Interviewer: The target is RsmD, a bacterial methyltransferase that modifies guanine 966 of 16S ribosomal RNA.

Its sequence is: MRVVAGKFGGRPLKTLDGKITRPTTDKVKGAIFNMIGPFFDGGRVLDLFSGSGSLAIEAISRGMDEAVLVERNRQAQVIILENIKMTKSEQQFHLLKMDANKAIGVVSGQFDLVLLDPPYAKEEIVKNITELEEAGLLSEDVMLVCETDKAVDLPEEISNFGIWKQKTYGISKVTVYVR

The starting design, a 66-residue minibinder, is: MPTREQKILNLVHLHFLLLEQEPSPEEFEGMRQFMEQASDEILDRLEEVFEEELARQIEEEEEENQ

Structure prediction before any mutation:
Amino acid sequence: MRVVAGKFGGRPLKTLDGKITRPTTDKVKGAIFNMIGPFFDGGRVLDLFSGSGSLAIEAISRGMDEAVLVERNRQAQVIILENIKMTKSEQQFHLLKMDANKAIGVVSGQFDLVLLDPPYAKEEIVKNITELEEAGLLSEDVMLVCETDKAVDLPEEISNFGIWKQKTYGISKVTVYVR
Amino acid sequence: MPTREQKILNLVHLHFLLLEQEPSPEEFEGMRQFMEQASDEILDRLEEVFEEELARQIEEEEEENQ
């Protein structure tokens, strides 16, 4: 696995055991960011289920200013810290070692990009988006990027967000909500 | 909105991702210069083609891993 594009493009990333989490491949990651970017003019990203940190690191590589990464698994936390260190831009990344529900209760400010790849997708995605909106954590122009198994049917609308783009890449389905 | 330059850089990265190659700086710059000569219409077409090919390769790789 590696950073696909941007200022960290081509750098190797350490990965988790695939049996612990479903890793996003370099090609799926490329497809996601081709859909939502491909580059950004600053802003803040929230990665609620960070895994190895691959998506958050890609977002920063492509022009986001700051990433908050949320991960409860200790093995994943070690991998995130190693990957962040390899960017030589550690000040742009903030790891919260907790579950997503607790993180939503402690983060502040607004996010312009939110990445949601939860292990048990439908109810958790709807809940997280609802809680983020109720907490005032989402900017006017935020994109909510949900990666699920292709069999998962996400609602057409969640709060005041609707589906902007949705595409299947193999066994994965990527759904992007905007207001 | 991405600039023309950002679009070209993304397409160059996608090109080498689809080929499963890590380009040398010279190979990267050569492809960038090649795409720089394309019209905006051609660049838009390449984005569509590259998106379709990404989806196809992801499906193919998942079938191989079963």
């Amino acid at each position: 696995m590696r950073v696909v594009a941007g200022k960290f493009g081509g750098r190797p990333l350490k990965t988790l055991d695939g049996k612990i989490t479903r890793p996003t491949t370099d090609k799926v990651k490329g497809a996601i960011f081709n859909m939502i970017g491909p580059f950004f003019d600053g802003g803040r990203v929230l990665d609620l289920f960070s895994g190895s940190g691959s998506l958050a690191i890609e977002a920063i590589s492509r022009g986001m200013d700051e990433a908050v990464l949320v991960e409860r698994n200790r093995q994943a936390q070690v991998i995130i810290l190693e990957n962040i260190k390899m960017t030589k831009s550690e000040q742009q990344f903030h790891l919260l070692k907790m579950d997503a529900n607790k993180a939503i209760g402690v983060v502040s400010g607004q996010f312009d990009l939110v990445l949601l790849d939860p292990p048990y997708a439908k109810e958790e995605i709807v809940k997280n988006i609802t809680e983020l909106e109720e907490a005032g954590l989402l900017s006017e122009d935020v994109m909510l990027v949900c990666e699920t198994d292709k069999a998962v049917d996400l609602p057409e609308e969640i709060s005041n967000f609707g589906i902007w783009k949705q595409k299947t890449y193999g066994i994965s389905k990527v759904t992007v909500y905007v207001r | 909105m991405p600039t023309r330059e950002q679009k070209i850089l993304n397409l160059v990265h996608l090109h080498f991702l689809l080929l499963e190659q890590e380009p040398s700086p010279e190979e990267f710059e050569g492809m960038r210069q090649f795409m720089e000569q394309a019209s905006d219409e051609i660049l838009d077409r390449l984005e569509e083609v590259f998106e379709e090919e990404l989806a196809r390769q992801i499906e193919e790789e998942e079938e191989e891993n079963q």

Where does it sit on the target?

Designer: It lies across a target helix bearing K27, A31 and N34. The binder's first helix reaches the target's loop residues V4, A5, P38 and F39, while its third helix runs toward the target's strand residue Y169 and the loop just beyond. All the structures and binding effects here are computed rather than measured, so they may be mistaken.

Interviewer: What does N10D do in the binder's first helix?

Designer: It is predicted to be damaging. The binder's N10 hydrogen-bonds to target N34 and rests against target P38, whereas the mutant cannot be placed reliably. Aspartate keeps the size of asparagine but adds a charge and cannot donate a hydrogen bond from its side chain, so the neutral amide may be what suits this spot.

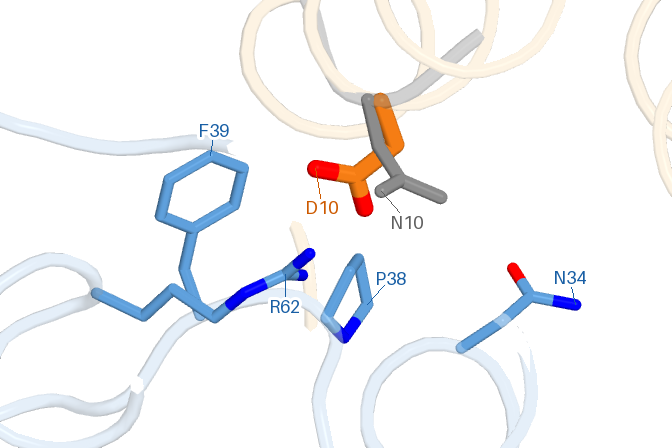
N10D overlaid on the earlier design's pose, with the old side chain gray, the new one orange, and target N34, P38, F39 and R62 blue. Throughout, dashed lines are the polar contacts of just the one model drawn; the description keeps to bonds found in a majority of the models.

Interviewer: And N10Y, at the same position?

Designer: That scores below the starting design too. No trustworthy pose emerges, so nothing can be said of the tyrosine's contacts. A large ring probably cannot reproduce the short amide's fit against target N34 and P38.

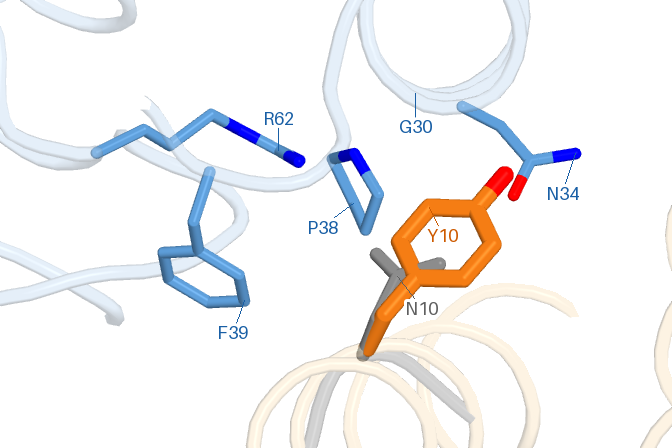
N10Y superimposed on the earlier pose, with target G30, N34, P38, F39 and R62.

Interviewer: How does I58N fare in the third helix?

Designer: It is a predicted loss. The binder's I58 nestles among target K27, V28 and Y169, bridging the helix and the strand. With asparagine, the binder's placement becomes uncertain. A polar amide is presumably a poor substitute for branched hydrocarbon against a valine, an aromatic ring and the carbon chain of a lysine.

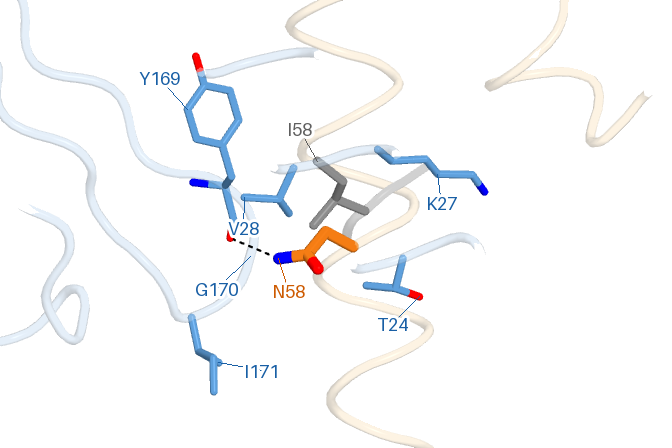
I58N with target T24, K27, V28, Y169, G170 and I171.

Interviewer: Back in the first helix, what about H13Y?

Designer: It is predicted to be advantageous, and this mutant becomes the current lead. Histidine touches target A5 and hydrogen-bonds to the backbone of target V4. Tyrosine keeps the A5 contact, bonds to the backbone of target G6 instead, and also reaches target F39. Elsewhere, binder E51 gains a salt bridge to target K167. The longer aromatic side chain may help by spanning both loops, though the distant change could contribute.

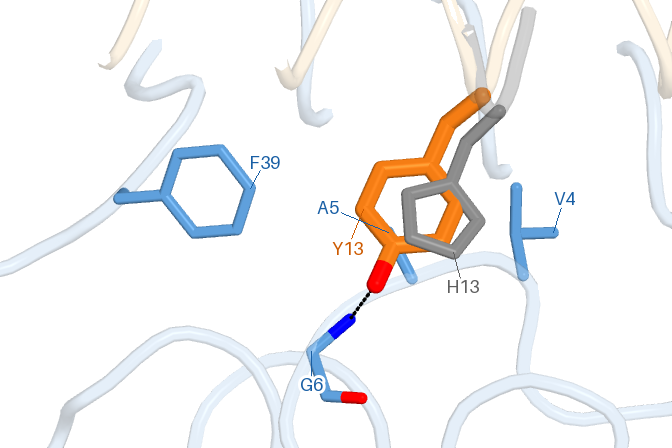
H13Y beside target V4, A5, G6 and F39.

Interviewer: What happens with E62V, toward the end of the third helix?

Designer: It is predicted to be tolerated, scoring about level with the current lead, which keeps its glutamate. Both side chains lie against target G170 and I171, but valine gives up the hydrogen bond to the I171 backbone. That bond seems to add little, or perhaps nonpolar contact makes up for it.

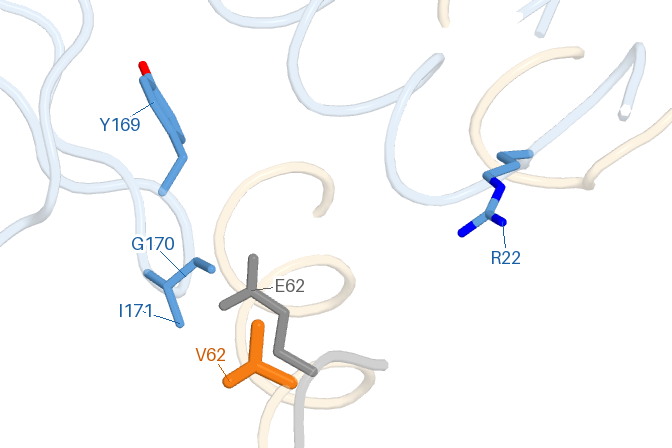
E62V near target R22, Y169, G170 and I171.

Interviewer: And E51Y, earlier in that helix?

Designer: This mutation is predicted to be harmful. Binder E51 lies against target K167 and Y169, forming a salt bridge with the first and a hydrogen bond with the second. Tyrosine leaves both and settles against target N34, which loses its hydrogen bond to binder N10. The bulky ring may be disturbing that neighbouring pair.

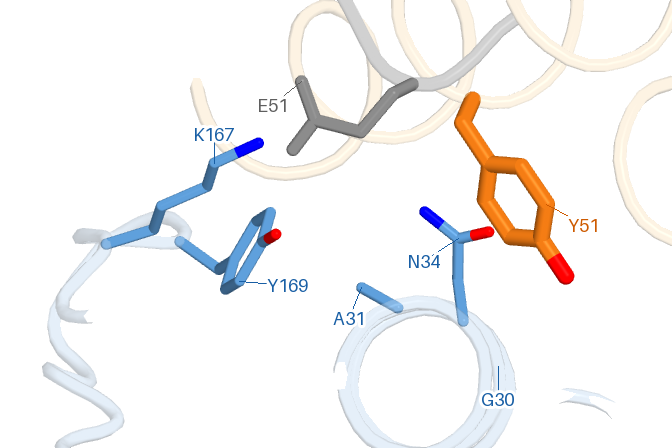
E51Y with target G30, A31, N34, K167 and Y169.

Interviewer: What does proline do there, in E51P?

Designer: It is predicted to be harmless, but it is not carried forward. Proline also loses the contacts with target K167 and Y169, and only grazes target N34. Since it also tends to strain helices, the contacts don't readily explain the result. It does suggest that tyrosine's trouble comes more from intrusion than from the missing salt bridge.

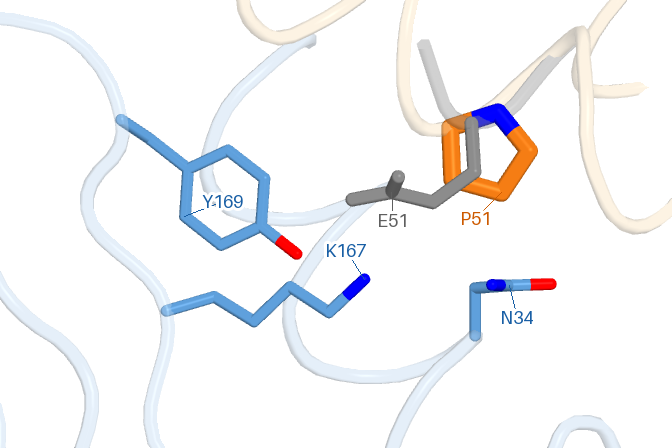
E51P with target N34, K167 and Y169.

Interviewer: How about L54E, a turn further along?

Designer: That is a large predicted loss. Binder L54 sits against target K27 and A31, in the middle of the site, and the mutant has no dependable pose. A nearby lysine might seem to invite an acid, but burying a carboxylate against alanine probably costs too much in lost contact with water.

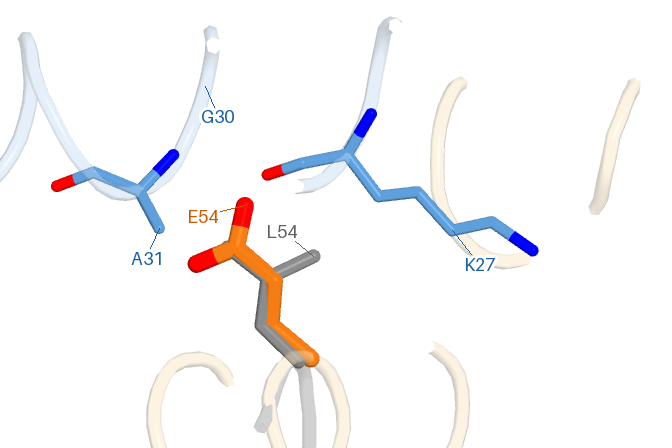
L54E facing target K27, G30 and A31.

Interviewer: What does N10Y do now that the binder carries Y13?

Designer: It scores far below the current lead. The asparagine that meets target N34 and P38 is gone, and again the binder cannot be placed with confidence. The change at binder position 13 apparently does nothing to accommodate a ring here.

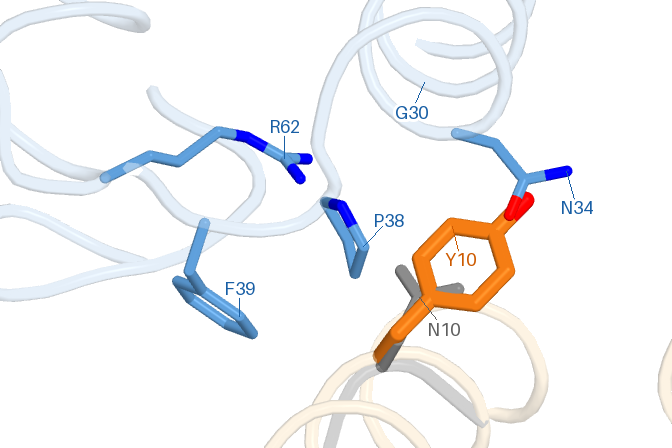
N10Y laid over the earlier design's pose, with target G30, N34, P38, F39 and R62.

Interviewer: And E51D, which shortens that acid by one carbon?

Designer: It is predicted to be helpful, and it joins H13Y in the current lead. Aspartate keeps the salt bridge to target K167 and the hydrogen bond to target Y169. Binder L14 now meets target G30 and N34, while binder Y13 loses its bond to the backbone of target G6. The shorter side chain may let the binder settle a little differently without giving up either partner.

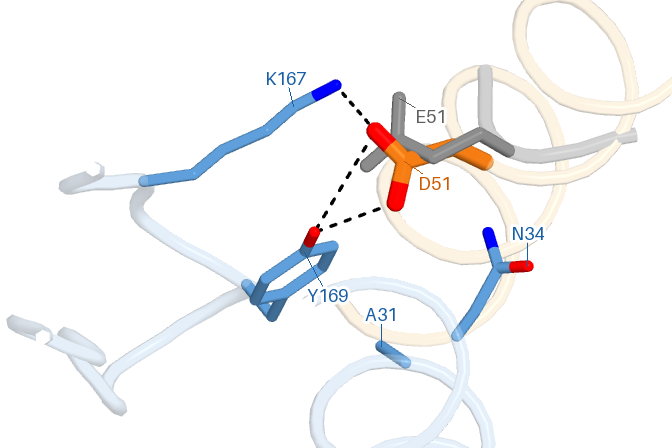
E51D among target A31, N34, K167 and Y169.

Interviewer: How does N10F compare with that design?

Designer: It is predicted to be severely damaging. Phenylalanine has no polar group to replace the hydrogen bond to target N34, and no reliable pose appears. With an acid and both rings scoring below asparagine, this position seems to need small size and amide chemistry together.

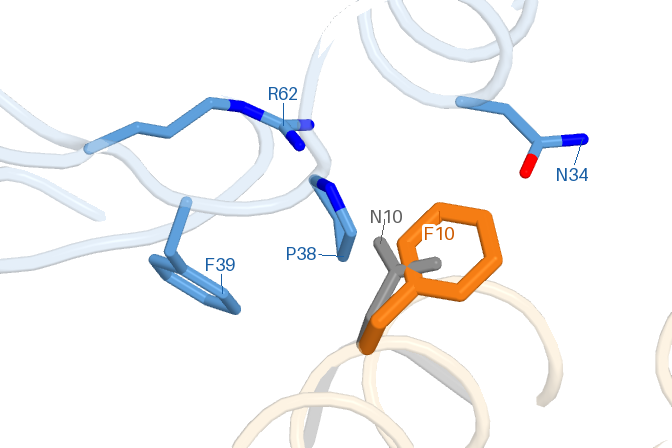
N10F with target N34, P38, F39 and R62.

Interviewer: What about E47N, in the third helix?

Designer: It brings a large predicted gain, so the current lead now carries it along with H13Y and E51D. Glutamate only brushes target N34, whereas asparagine hydrogen-bonds to it. Binder L14 loses its contact with target G30. A short neutral amide, able to donate and accept hydrogen bonds, plausibly suits target N34, which is now bonded from both binder helices, through N10 and N47.

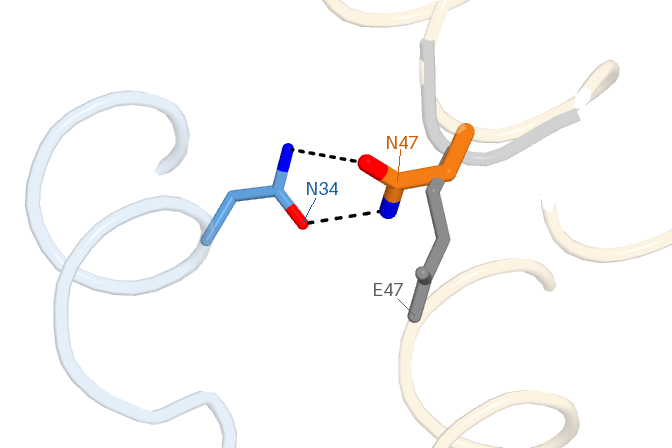
E47N next to target N34.

Interviewer: What comes of L9E, in the first helix?

Designer: There is essentially no predicted change, and leucine stays. Either side chain leans on target F39. Glutamate's carbon stem may supply enough contact with the ring while its charge stays in water.

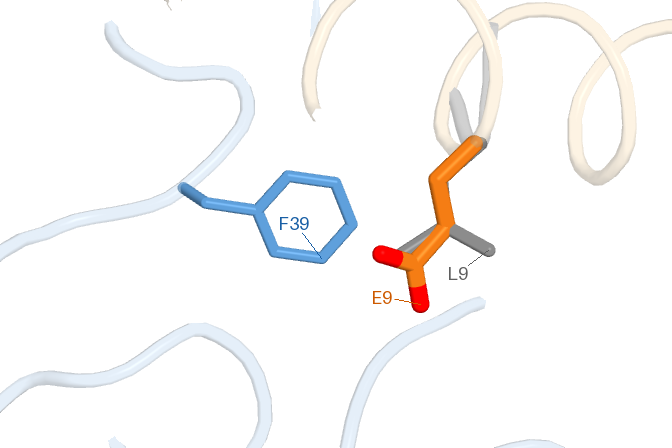
L9E beside target F39.

Interviewer: And Q6E, a turn earlier?

Designer: It scores about the same as the current lead and is not kept. Glutamine and glutamate have nearly the same shape, and both touch target F39, so this contact appears indifferent to the added charge.

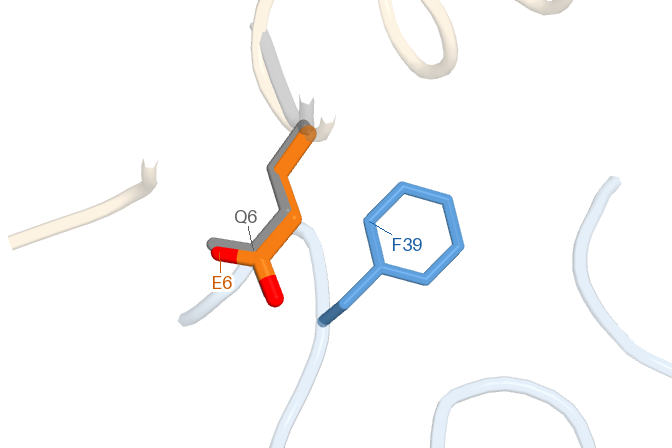
Q6E beside target F39.

Interviewer: How does L54E fare with D51 and N47 in the binder?

Designer: It is predicted to be very harmful here as well. This time there is a pose to read: glutamate touches target A31 and hydrogen-bonds to its backbone, but lacks leucine's contact with target K27. Binder E20 picks up target P23, and binder I58 and E61 reach target T24. Meanwhile, packing is lost between binder L14 and target N34, and between binder E61 and target K27. The interface seems to shift around the charge, and the new contacts apparently fail to repay the loss of leucine's nonpolar fit.

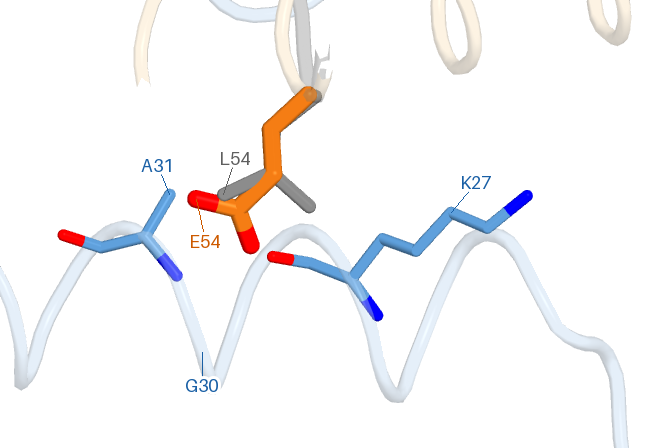
L54E with target K27, G30 and A31.

Interviewer: What about Y13H, restoring the original residue?

Designer: The reversal is predicted to be tolerated, though the current lead retains tyrosine. Histidine keeps target A5, gives up target F39 and recovers the bond to the backbone of target V4, while binder L14 regains target G30. Tyrosine's earlier advantage thus seems to depend on its surroundings, perhaps because its bond to target G6 disappears once the binder has D51.

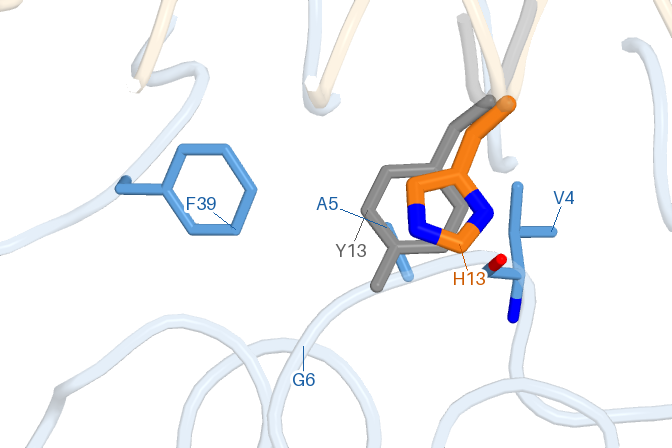
Y13H near target V4, A5, G6 and F39.

Interviewer: And the charge reversal E59K, in the third helix?

Designer: It is predicted to be harmless, with no gain to carry forward. Both residues only skim target G170, so the charge probably faces mostly water. Binder E22 gains a contact with target R2, without an evident effect on the outcome.

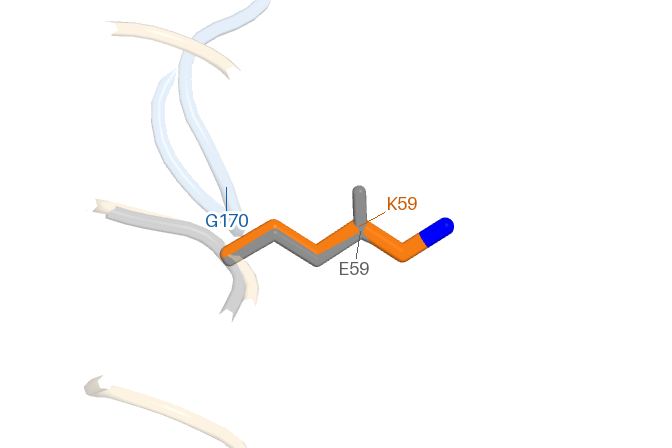
E59K near target G170.

Interviewer: Which design comes out best overall?

Designer: The one combining H13Y, E47N and E51D. It scores far above the starting design, and its interface is predicted with confidence.

Its sequence is: MPTREQKILNLVYLHFLLLEQEPSPEEFEGMRQFMEQASDEILDRLNEVFDEELARQIEEEEEENQ

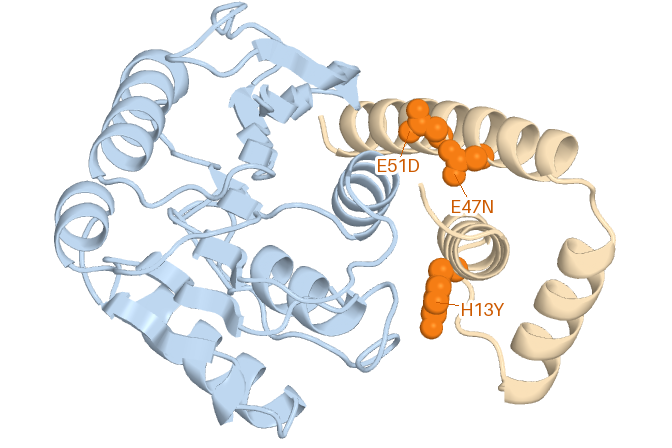
The whole final complex, with the target pale blue, the binder pale orange, and the side chains changed by H13Y, E47N and E51D as orange spheres.

Interviewer: So what does this target want from a binder?

Designer: The predictions favor a nonpolar centre with short polar side chains beside it. Binder L54 and I58 cover the patch formed by target K27, V28, A31 and Y169, while binder E20, Q57 and E61 offer K27 polar partners. Target N34 is best served by asparagines at binder positions 10 and 47. At binder position 51, aspartate facing target K167 and Y169 is preferred, although proline's parity with glutamate suggests that an acid is not essential. Binder position 13 takes either tyrosine or histidine against target A5 in the final setting.

The predictions argue against an acid or a large ring at binder position 10, a bulky tyrosine at 51, a negative charge at 54 and a polar amide at 58. Binder positions 6, 9, 59 and 62 look more forgiving, each accepting the one substitution tried there.